Researcher: What is the starting design, and how does it sit?

The target is a UPF0175 family protein from Cyanophyceae: MTINVTFPEELLIATREEKSVFSRKVMIYTLGHLYQEGKISGGLVAKVLKCDLQTAYTILSEYGFSLIDYEQYEWELELETSKEIANKINNK

The starting minibinder is: MSEERVERILARFFSVIAYILEHYGELFKKASSGNPEVSPEDKESAKAAFDALDRFEDKLIELMEKGELDPEIARFHMKRARGVMHRLLKLLRQ

Structure prediction before any mutation:
């Protein structure tokens, strides 16, 4: 089942974009918001946008939805934590 | 027993994260400072790691929907995966 959404003509005129371009941007913002909320993965974004996974994540990053850039010391701490937690769960 | 299964899934996730950070750590440092040389083999394995992390996100969402994983805990792990995926994407786009 699909739904249709009506947009007022004034919005389309203001953006000066073709309907297909506007419609794709609306979809990207919707998917990006759901992605940030943790409700979907980038895989579903790729499926809906009909592109490969790398492209989907690139689009999300360009729209600001997946930009997480930790400093080096934060990554080193993350590595140590991941090893410790994995070892505890595995009892190895 | 579902609790033991969830713990094993998370252990694999933590192990994958640790492996990526160790294996690509120097490439991540070079990518942050400019012009890394990324071999086709490194790109291929980085793509495999990137795809694997996306599948782990799907698994976390599945566990959350089944009520087997606390949403706050799931979001925490997704955030970690996404940070690593962001760095991998930088290598793949070289």
């Amino acid at each position: 089942m699909t739904i249709n959404v009506t947009f007022p003509e004034e919005l389309l005129i203001a953006t000066r974009e073709e309907k297909s371009v506007f419609s794709r941007k609306v979809m990207i913002y919707t998917l990006g918001h759901l992605y940030q909320e943790g409700k979907i993965s980038g895989g579903l974004v790729a499926k809906v946008l009909k592109c490969d996974l790398q492209t989907a994540y690139t689009i999300l990053s360009e729209y600001g939805f997946s930009l997480i850039d930790y400093e080096q010391y934060e990554w080193e701490l993350e590595l140590e934590t991941s090893k410790e937690i994995a070892n505890k769960i595995n009892n190895k | 027993m579902s609790e033991e299964r969830v713990e094993r899934i998370l252990a694999r996730f933590f192990s994958v994260i640790a492996y990526i950070l160790e294996h690509y750590g120097e490439l991540f440092k070079k990518a942050s400072s400019g012009n890394p040389e990324v071999s086709p083999e490194d790109k291929e394995s980085a793509k495999a790691a990137f795809d694997a992390l996306d599948r782990f996100e799907d698994k976390l969402i599945e566990l959350m929907e089944k009520g087997e994983l606390d949403p706050e805990i799931a979001r925490f792990h997704m955030k970690r995966a996404r940070g690593v995926m962001h760095r991998l994407l930088k290598l793949l786009r070289q």

Modeller: Three binder helices meet the target. The first lies along the target's Trp75 to Ile89, the second against its Lys39 to Gly43 and Leu53 to Tyr57, and the third crosses Tyr35, Tyr57 and the loop around Ile68. All structures and binding effects here are computed, not measured, and may be mistaken.

Researcher: The first trial puts valine in place of Asp51, leucine in place of Asp58 and asparagine in place of Met78. Asp51 grazes the target's Leu53, Asp58 hydrogen-bonds to its Ser41, and Met78 rests on its Gly38. Stronger binder, weaker binder or no change?

Modeller: Weaker, by prediction, with no reliably placed complex. Leucine cannot keep that hydrogen bond and asparagine offers less greasy surface, so either might contribute.

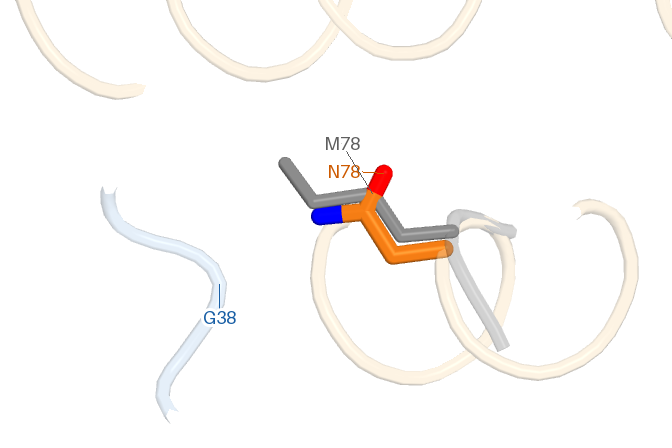
Asparagine in place of Met78 near the target's Gly38, with old side chains gray, new ones orange and target residues blue. These views use one predicted model apiece and draw its polar contacts as dashes; the discussion ignores those that don't recur across predictions.

Researcher: Would alanine in place of Leu10 and glutamate in place of Leu21 strengthen the grip? Leu10 has no lasting target contact; Leu21 nestles against the target's Trp75, Glu78 and Leu79.

Modeller: No, the predicted grip weakens, and the pose becomes uncertain. Glutamate probably suits that oily, partly acidic patch poorly, though trimming Leu10 could also disturb the binder's fold.

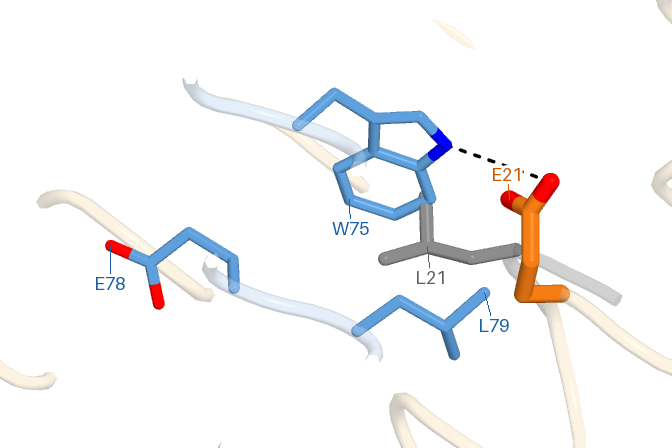
Glutamate in place of Leu21, with the target's Trp75, Glu78 and Leu79.

Researcher: Is alanine in place of Gly83 with glutamine in place of Met85 worth synthesizing for tighter binding? Gly83 skims the target's Ile68, Tyr70 and Trp75; Met85 leans on its Tyr57.

Modeller: Probably not; predicted binding looks unchanged. Ala83 meets Ile68 and Tyr70, and Gln85 hydrogen-bonds to Tyr57. But the binder's Asp54 and Arg87 each lose a hydrogen bond, perhaps cancelling the gains. The starting design stays the running best.

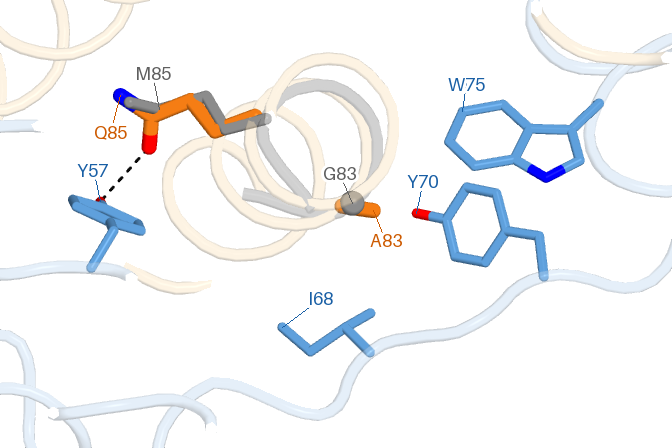
Alanine in place of Gly83 and glutamine in place of Met85, with the target's Tyr57, Ile68, Tyr70 and Trp75.

Researcher: Good or bad: lysine in place of Ile61, leucine in place of Met78 and arginine in place of Lys90? Ile61 covers the target's Lys39 to Ser41, Met78 touches its Gly38, and Lys90 salt-bridges its Asp69.

Modeller: Very bad in the prediction, which finds no dependable arrangement. Putting a positive charge beside the target's Lys39 is one plausible cause, but the mutations are not separated.

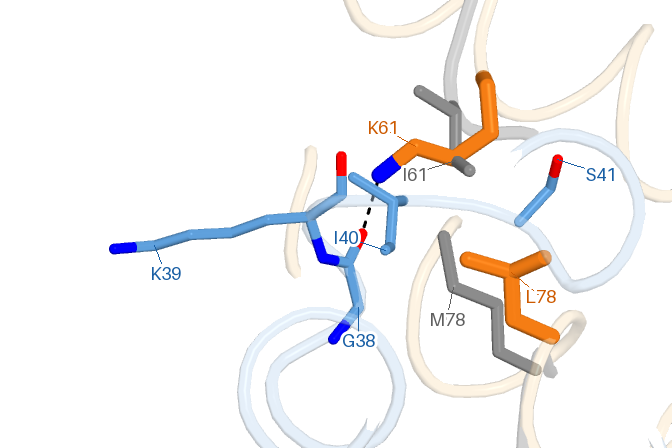
Lysine in place of Ile61 and leucine in place of Met78, with the target's Gly38 to Ser41.

Researcher: Does glutamine in place of Arg82, with alanine in place of Gly83, tighten or loosen the modelled complex? Arg82 hydrogen-bonds to the target's Tyr35 and Ile40 backbone, while Gly83 hardly reaches the target.

Modeller: It tightens the modelled complex, and both mutations enter the running best. Gln82 hydrogen-bonds to the target's Tyr35 backbone and Ser66, and Ala83 contacts its Ile68. A shorter, neutral side chain may fit better here, and alanine generally steadies helices, but neither earns sole credit.

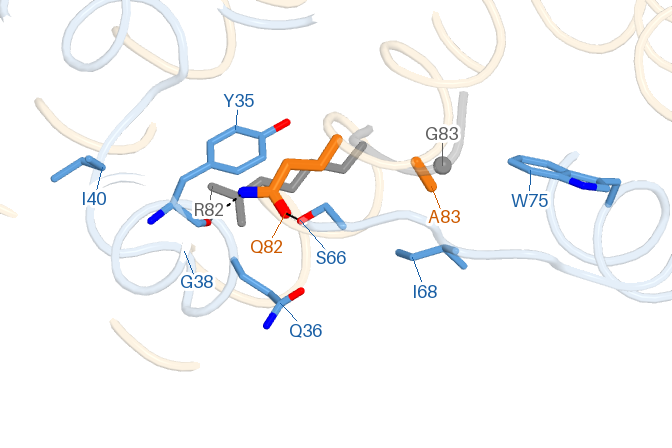
Glutamine in place of Arg82 and alanine in place of Gly83, with target residues including Tyr35, Ser66 and Ile68.

Researcher: Would methionine in place of Ala11 and threonine in place of Gln82 tighten or loosen the grip? Ala11 sits against the target's Ile89, and Gln82 links its Tyr35 and Ser66.

Modeller: Loosen it, the prediction says, leaving no trustworthy pose. Threonine may be too short to span those partners, or methionine may crowd Ile89.

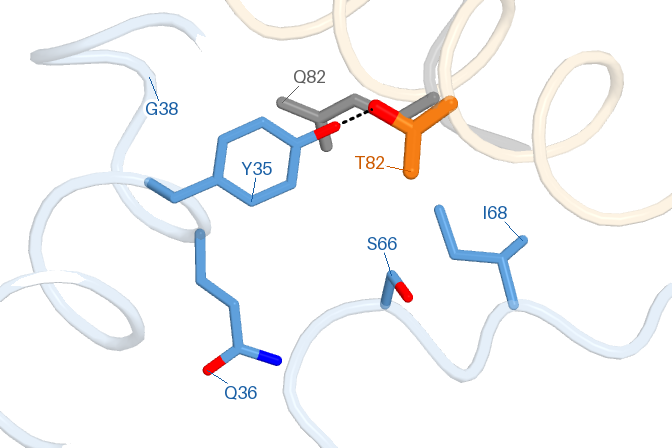
Threonine in place of Gln82, with target residues including Tyr35 and Ser66.

Researcher: Take lysine in place of Arg75, which touches the target's Gly38 and Lys39, and glutamine in place of Arg87, which lies on its Trp75. Stronger, weaker or no change?

Modeller: No change is predicted, so neither is kept. Lys75 shifts to the target's Glu37, while Gln87 retains Trp75 and hydrogen-bonds to its Asp69. The exchanged contacts seem about equivalent.

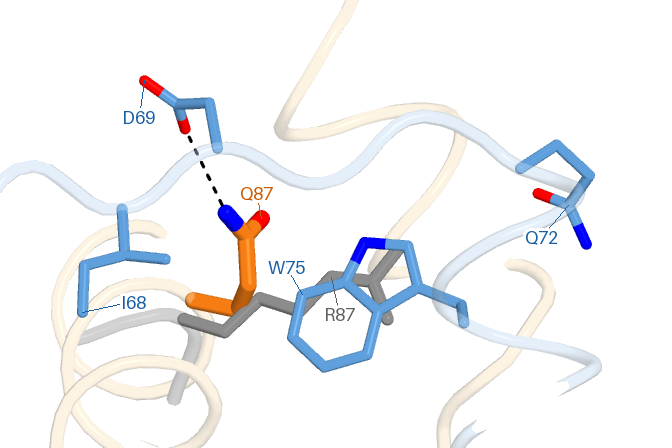
Glutamine in place of Arg87, with the target's Ile68, Asp69, Gln72 and Trp75.

Researcher: Would leucine in place of both Phe50 and Asp54 strengthen the grip? Phe50 contacts the target's Leu53, Gln54 and Tyr57; Asp54 touches its Leu53 and hydrogen-bonds to its Gly43 backbone.

Modeller: No, the modelled grip weakens. Leu50 only brushes Leu53, and Leu54 meets the target's Gly42 and Leu53 without hydrogen bonding. Aspartate suits exposed backbone amides at a helix start, so losing it may be costly, though packing at position 50 also shrinks.

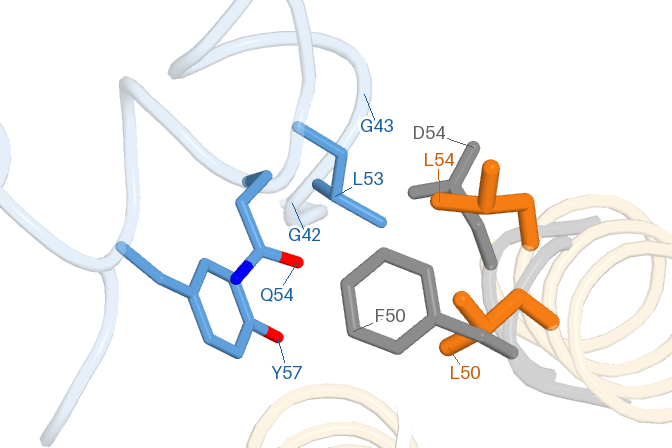
Leucine in place of Phe50 and Asp54, with the target's Gly42, Gly43, Leu53, Gln54 and Tyr57.

Researcher: Is tryptophan in place of Phe14 with valine in place of Asp51 worth making? Phe14 lies against the target's Ser82, Ile85 and Ala86, and Asp51 just reaches its Leu53.

Modeller: Probably not, as computed binding stays level. Both replacements keep the same partners, so the larger ring apparently adds little. Valine seems tolerated, which points toward the other mutations in the first trial.

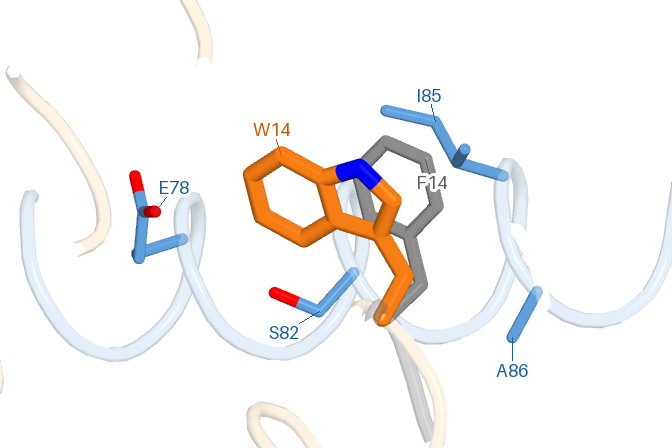
Tryptophan in place of Phe14, with the target's Glu78, Ser82, Ile85 and Ala86.

Researcher: Good or bad: phenylalanine in place of Leu89 and proline in place of Leu92? These leucines touch the target's Tyr57 and Gln54, respectively.

Modeller: Predicted to be very bad, with no convincing complex. Proline may disrupt the end of the third helix, and phenylalanine may be too bulky beside Tyr57.

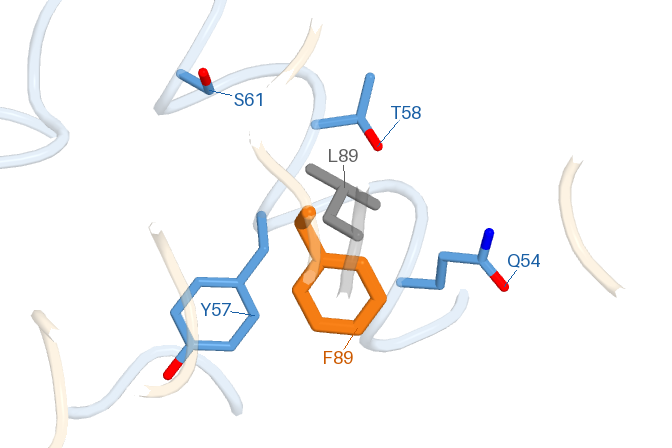
Phenylalanine in place of Leu89, with the target's Gln54, Tyr57, Thr58 and Ser61.

Researcher: In the model, does aspartate in place of Glu7 with leucine in place of Phe50 tighten or loosen the complex? Glu7 skims the target's Ile89; Phe50 spans its Leu53, Gln54 and Tyr57.

Modeller: The modelled complex tightens, and both join the running best. Asp7 still only skims Ile89, and Leu50 keeps Tyr57. The binder's Asp54 regains hydrogen bonds to the target's Gly42 backbone and Tyr57, perhaps given room by the smaller neighbour. That suggests losing Asp54 drove the earlier double-leucine result.

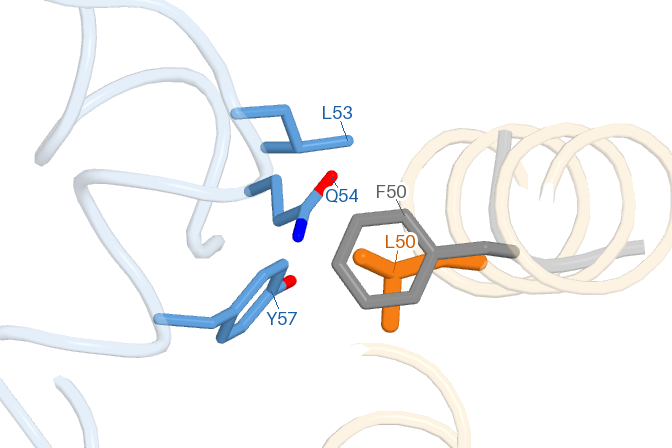
Leucine in place of Phe50, with the target's Leu53, Gln54 and Tyr57.

Researcher: Would glutamine in place of Glu22 and lysine in place of Leu92 tighten or loosen the grip? Glu22 touches the target's Leu79 and salt-bridges its Lys83; Leu92 rests on its Gln54.

Modeller: Loosen it, by prediction. Gln22 keeps Leu79 but loses the salt bridge, while Lys92 adds a hydrogen bond to Gln54. That bond probably cannot repay the lost charge pair.

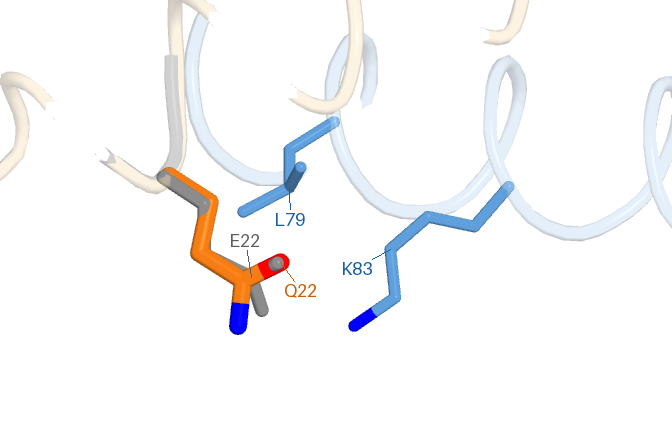
Glutamine in place of Glu22, with the target's Leu79 and Lys83.

Researcher: Consider asparagine in place of Tyr24, glutamate in place of Phe56 and glutamine in place of Met85. Only Met85 steadily touches the target, at Tyr57. Stronger, weaker or no change?

Modeller: Much stronger in the prediction, and all three enter the running best. Gln85 lies against Tyr57 and hydrogen-bonds to it, while Asn24 and Glu56 stay off the interface. Gln85 brought no net gain in its earlier pairing, so the contacts don't fully explain this; context or changes within the binder may matter.

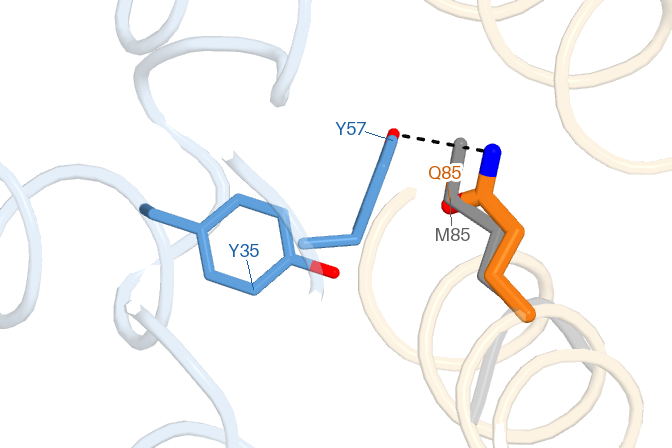
Glutamine in place of Met85, with the target's Tyr35 and Tyr57.

Researcher: Would aspartate in place of Ala31 and serine in place of Arg93 strengthen the grip? Ala31 has no regular target partner; Arg93 salt-bridges the target's Glu62.

Modeller: No, a weaker grip is expected. Neither new residue holds a target contact, and the binder's Arg87 loses its hydrogen bond to the target's Gln72. Removing the charge facing Glu62 is the likeliest cause.

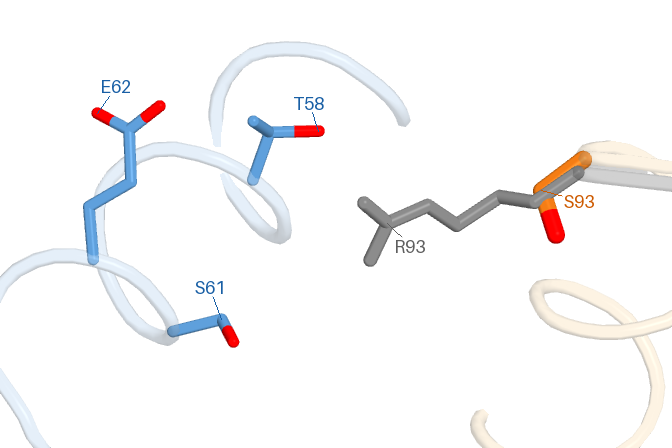
Serine in place of Arg93, with the target's Thr58, Ser61 and Glu62.

Researcher: Is tyrosine in place of Asp54 with serine in place of Lys79 worth synthesizing? Asp54 touches the target's Leu53 and hydrogen-bonds to its Gly42, Gly43 and Tyr57; Lys79 contacts its Glu37.

Modeller: No, it is predicted to bind far worse, without a settled pose. Tyrosine probably cannot fit where a small carboxylate meets the backbone, consistent with the leucine result, although losing Lys79 may contribute.

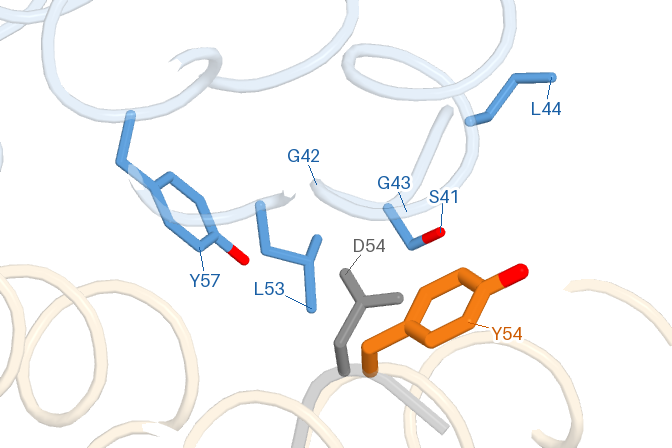
Tyrosine in place of Asp54, with target residues including Gly42, Gly43, Leu53 and Tyr57.

Researcher: Good or bad: glutamate in place of Asp42, serine in place of Asp70 and tyrosine in place of His77? None keeps a steady target contact.

Modeller: Neither, by prediction, so none is kept. The replacements also stay clear of the target, which probably explains the small effect.

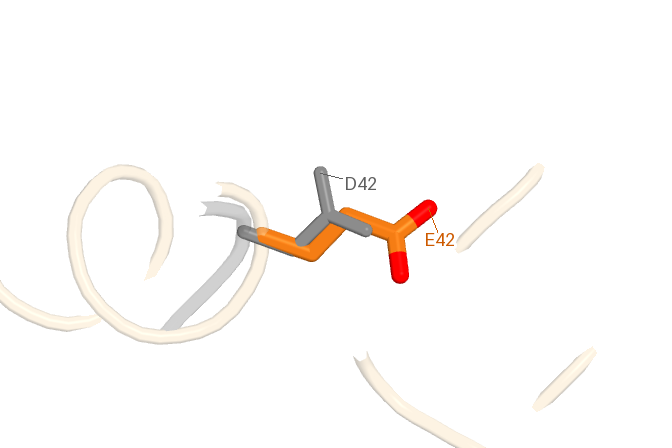
Glutamate in place of Asp42, with no target residue near enough to draw.

Researcher: Which design is best overall?

Modeller: The one carrying Asp7, Asn24, Leu50, Glu56, Gln82, Ala83 and Gln85. It is predicted to bind far better than the start, with a confidently modelled interface.

Its sequence is: MSEERVDRILARFFSVIAYILEHNGELFKKASSGNPEVSPEDKESAKAALDALDREEDKLIELMEKGELDPEIARFHMKRAQAVQHRLLKLLRQ

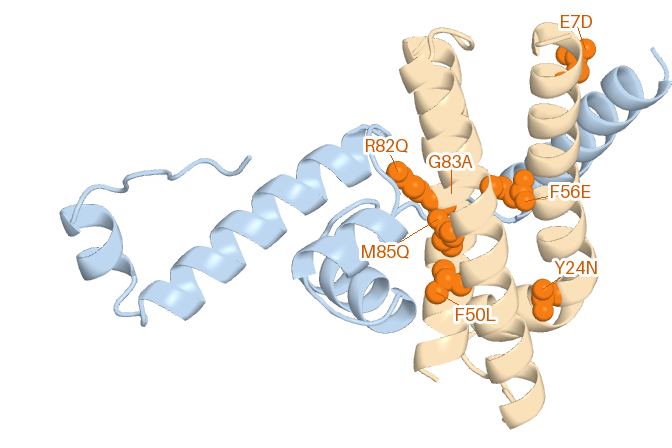
The final complex, with the target pale blue, the binder pale orange and changed side chains as orange spheres.

Researcher: What does this target want from a binder?

Modeller: The predictions favor small polar groups at the centre: the binder's Asp54 at the target's Gly42 and Gly43 backbone, Asp58 at its Ser41, Gln82 between its Tyr35 and Ser66, and Gln85 at its Tyr57. Around them, they favor nonpolar contacts: Ala11, Phe14 and Leu21 along the target's last helix, Leu50 and Leu89 beside its Tyr57, Ile61 at its Ile40, Met78 at its Gly38 and Ala83 at its Ile68. At the edges, the binder's Glu22, Lys90 and Arg93 pair with the target's Lys83, Asp69 and Glu62.

They disfavor bulky replacements for Asp54, charges at binder positions 21 and 61, proline in the third helix, and removing the salt bridges at 22 and 93. Since the mutations come in groups, each single-position preference remains an inference.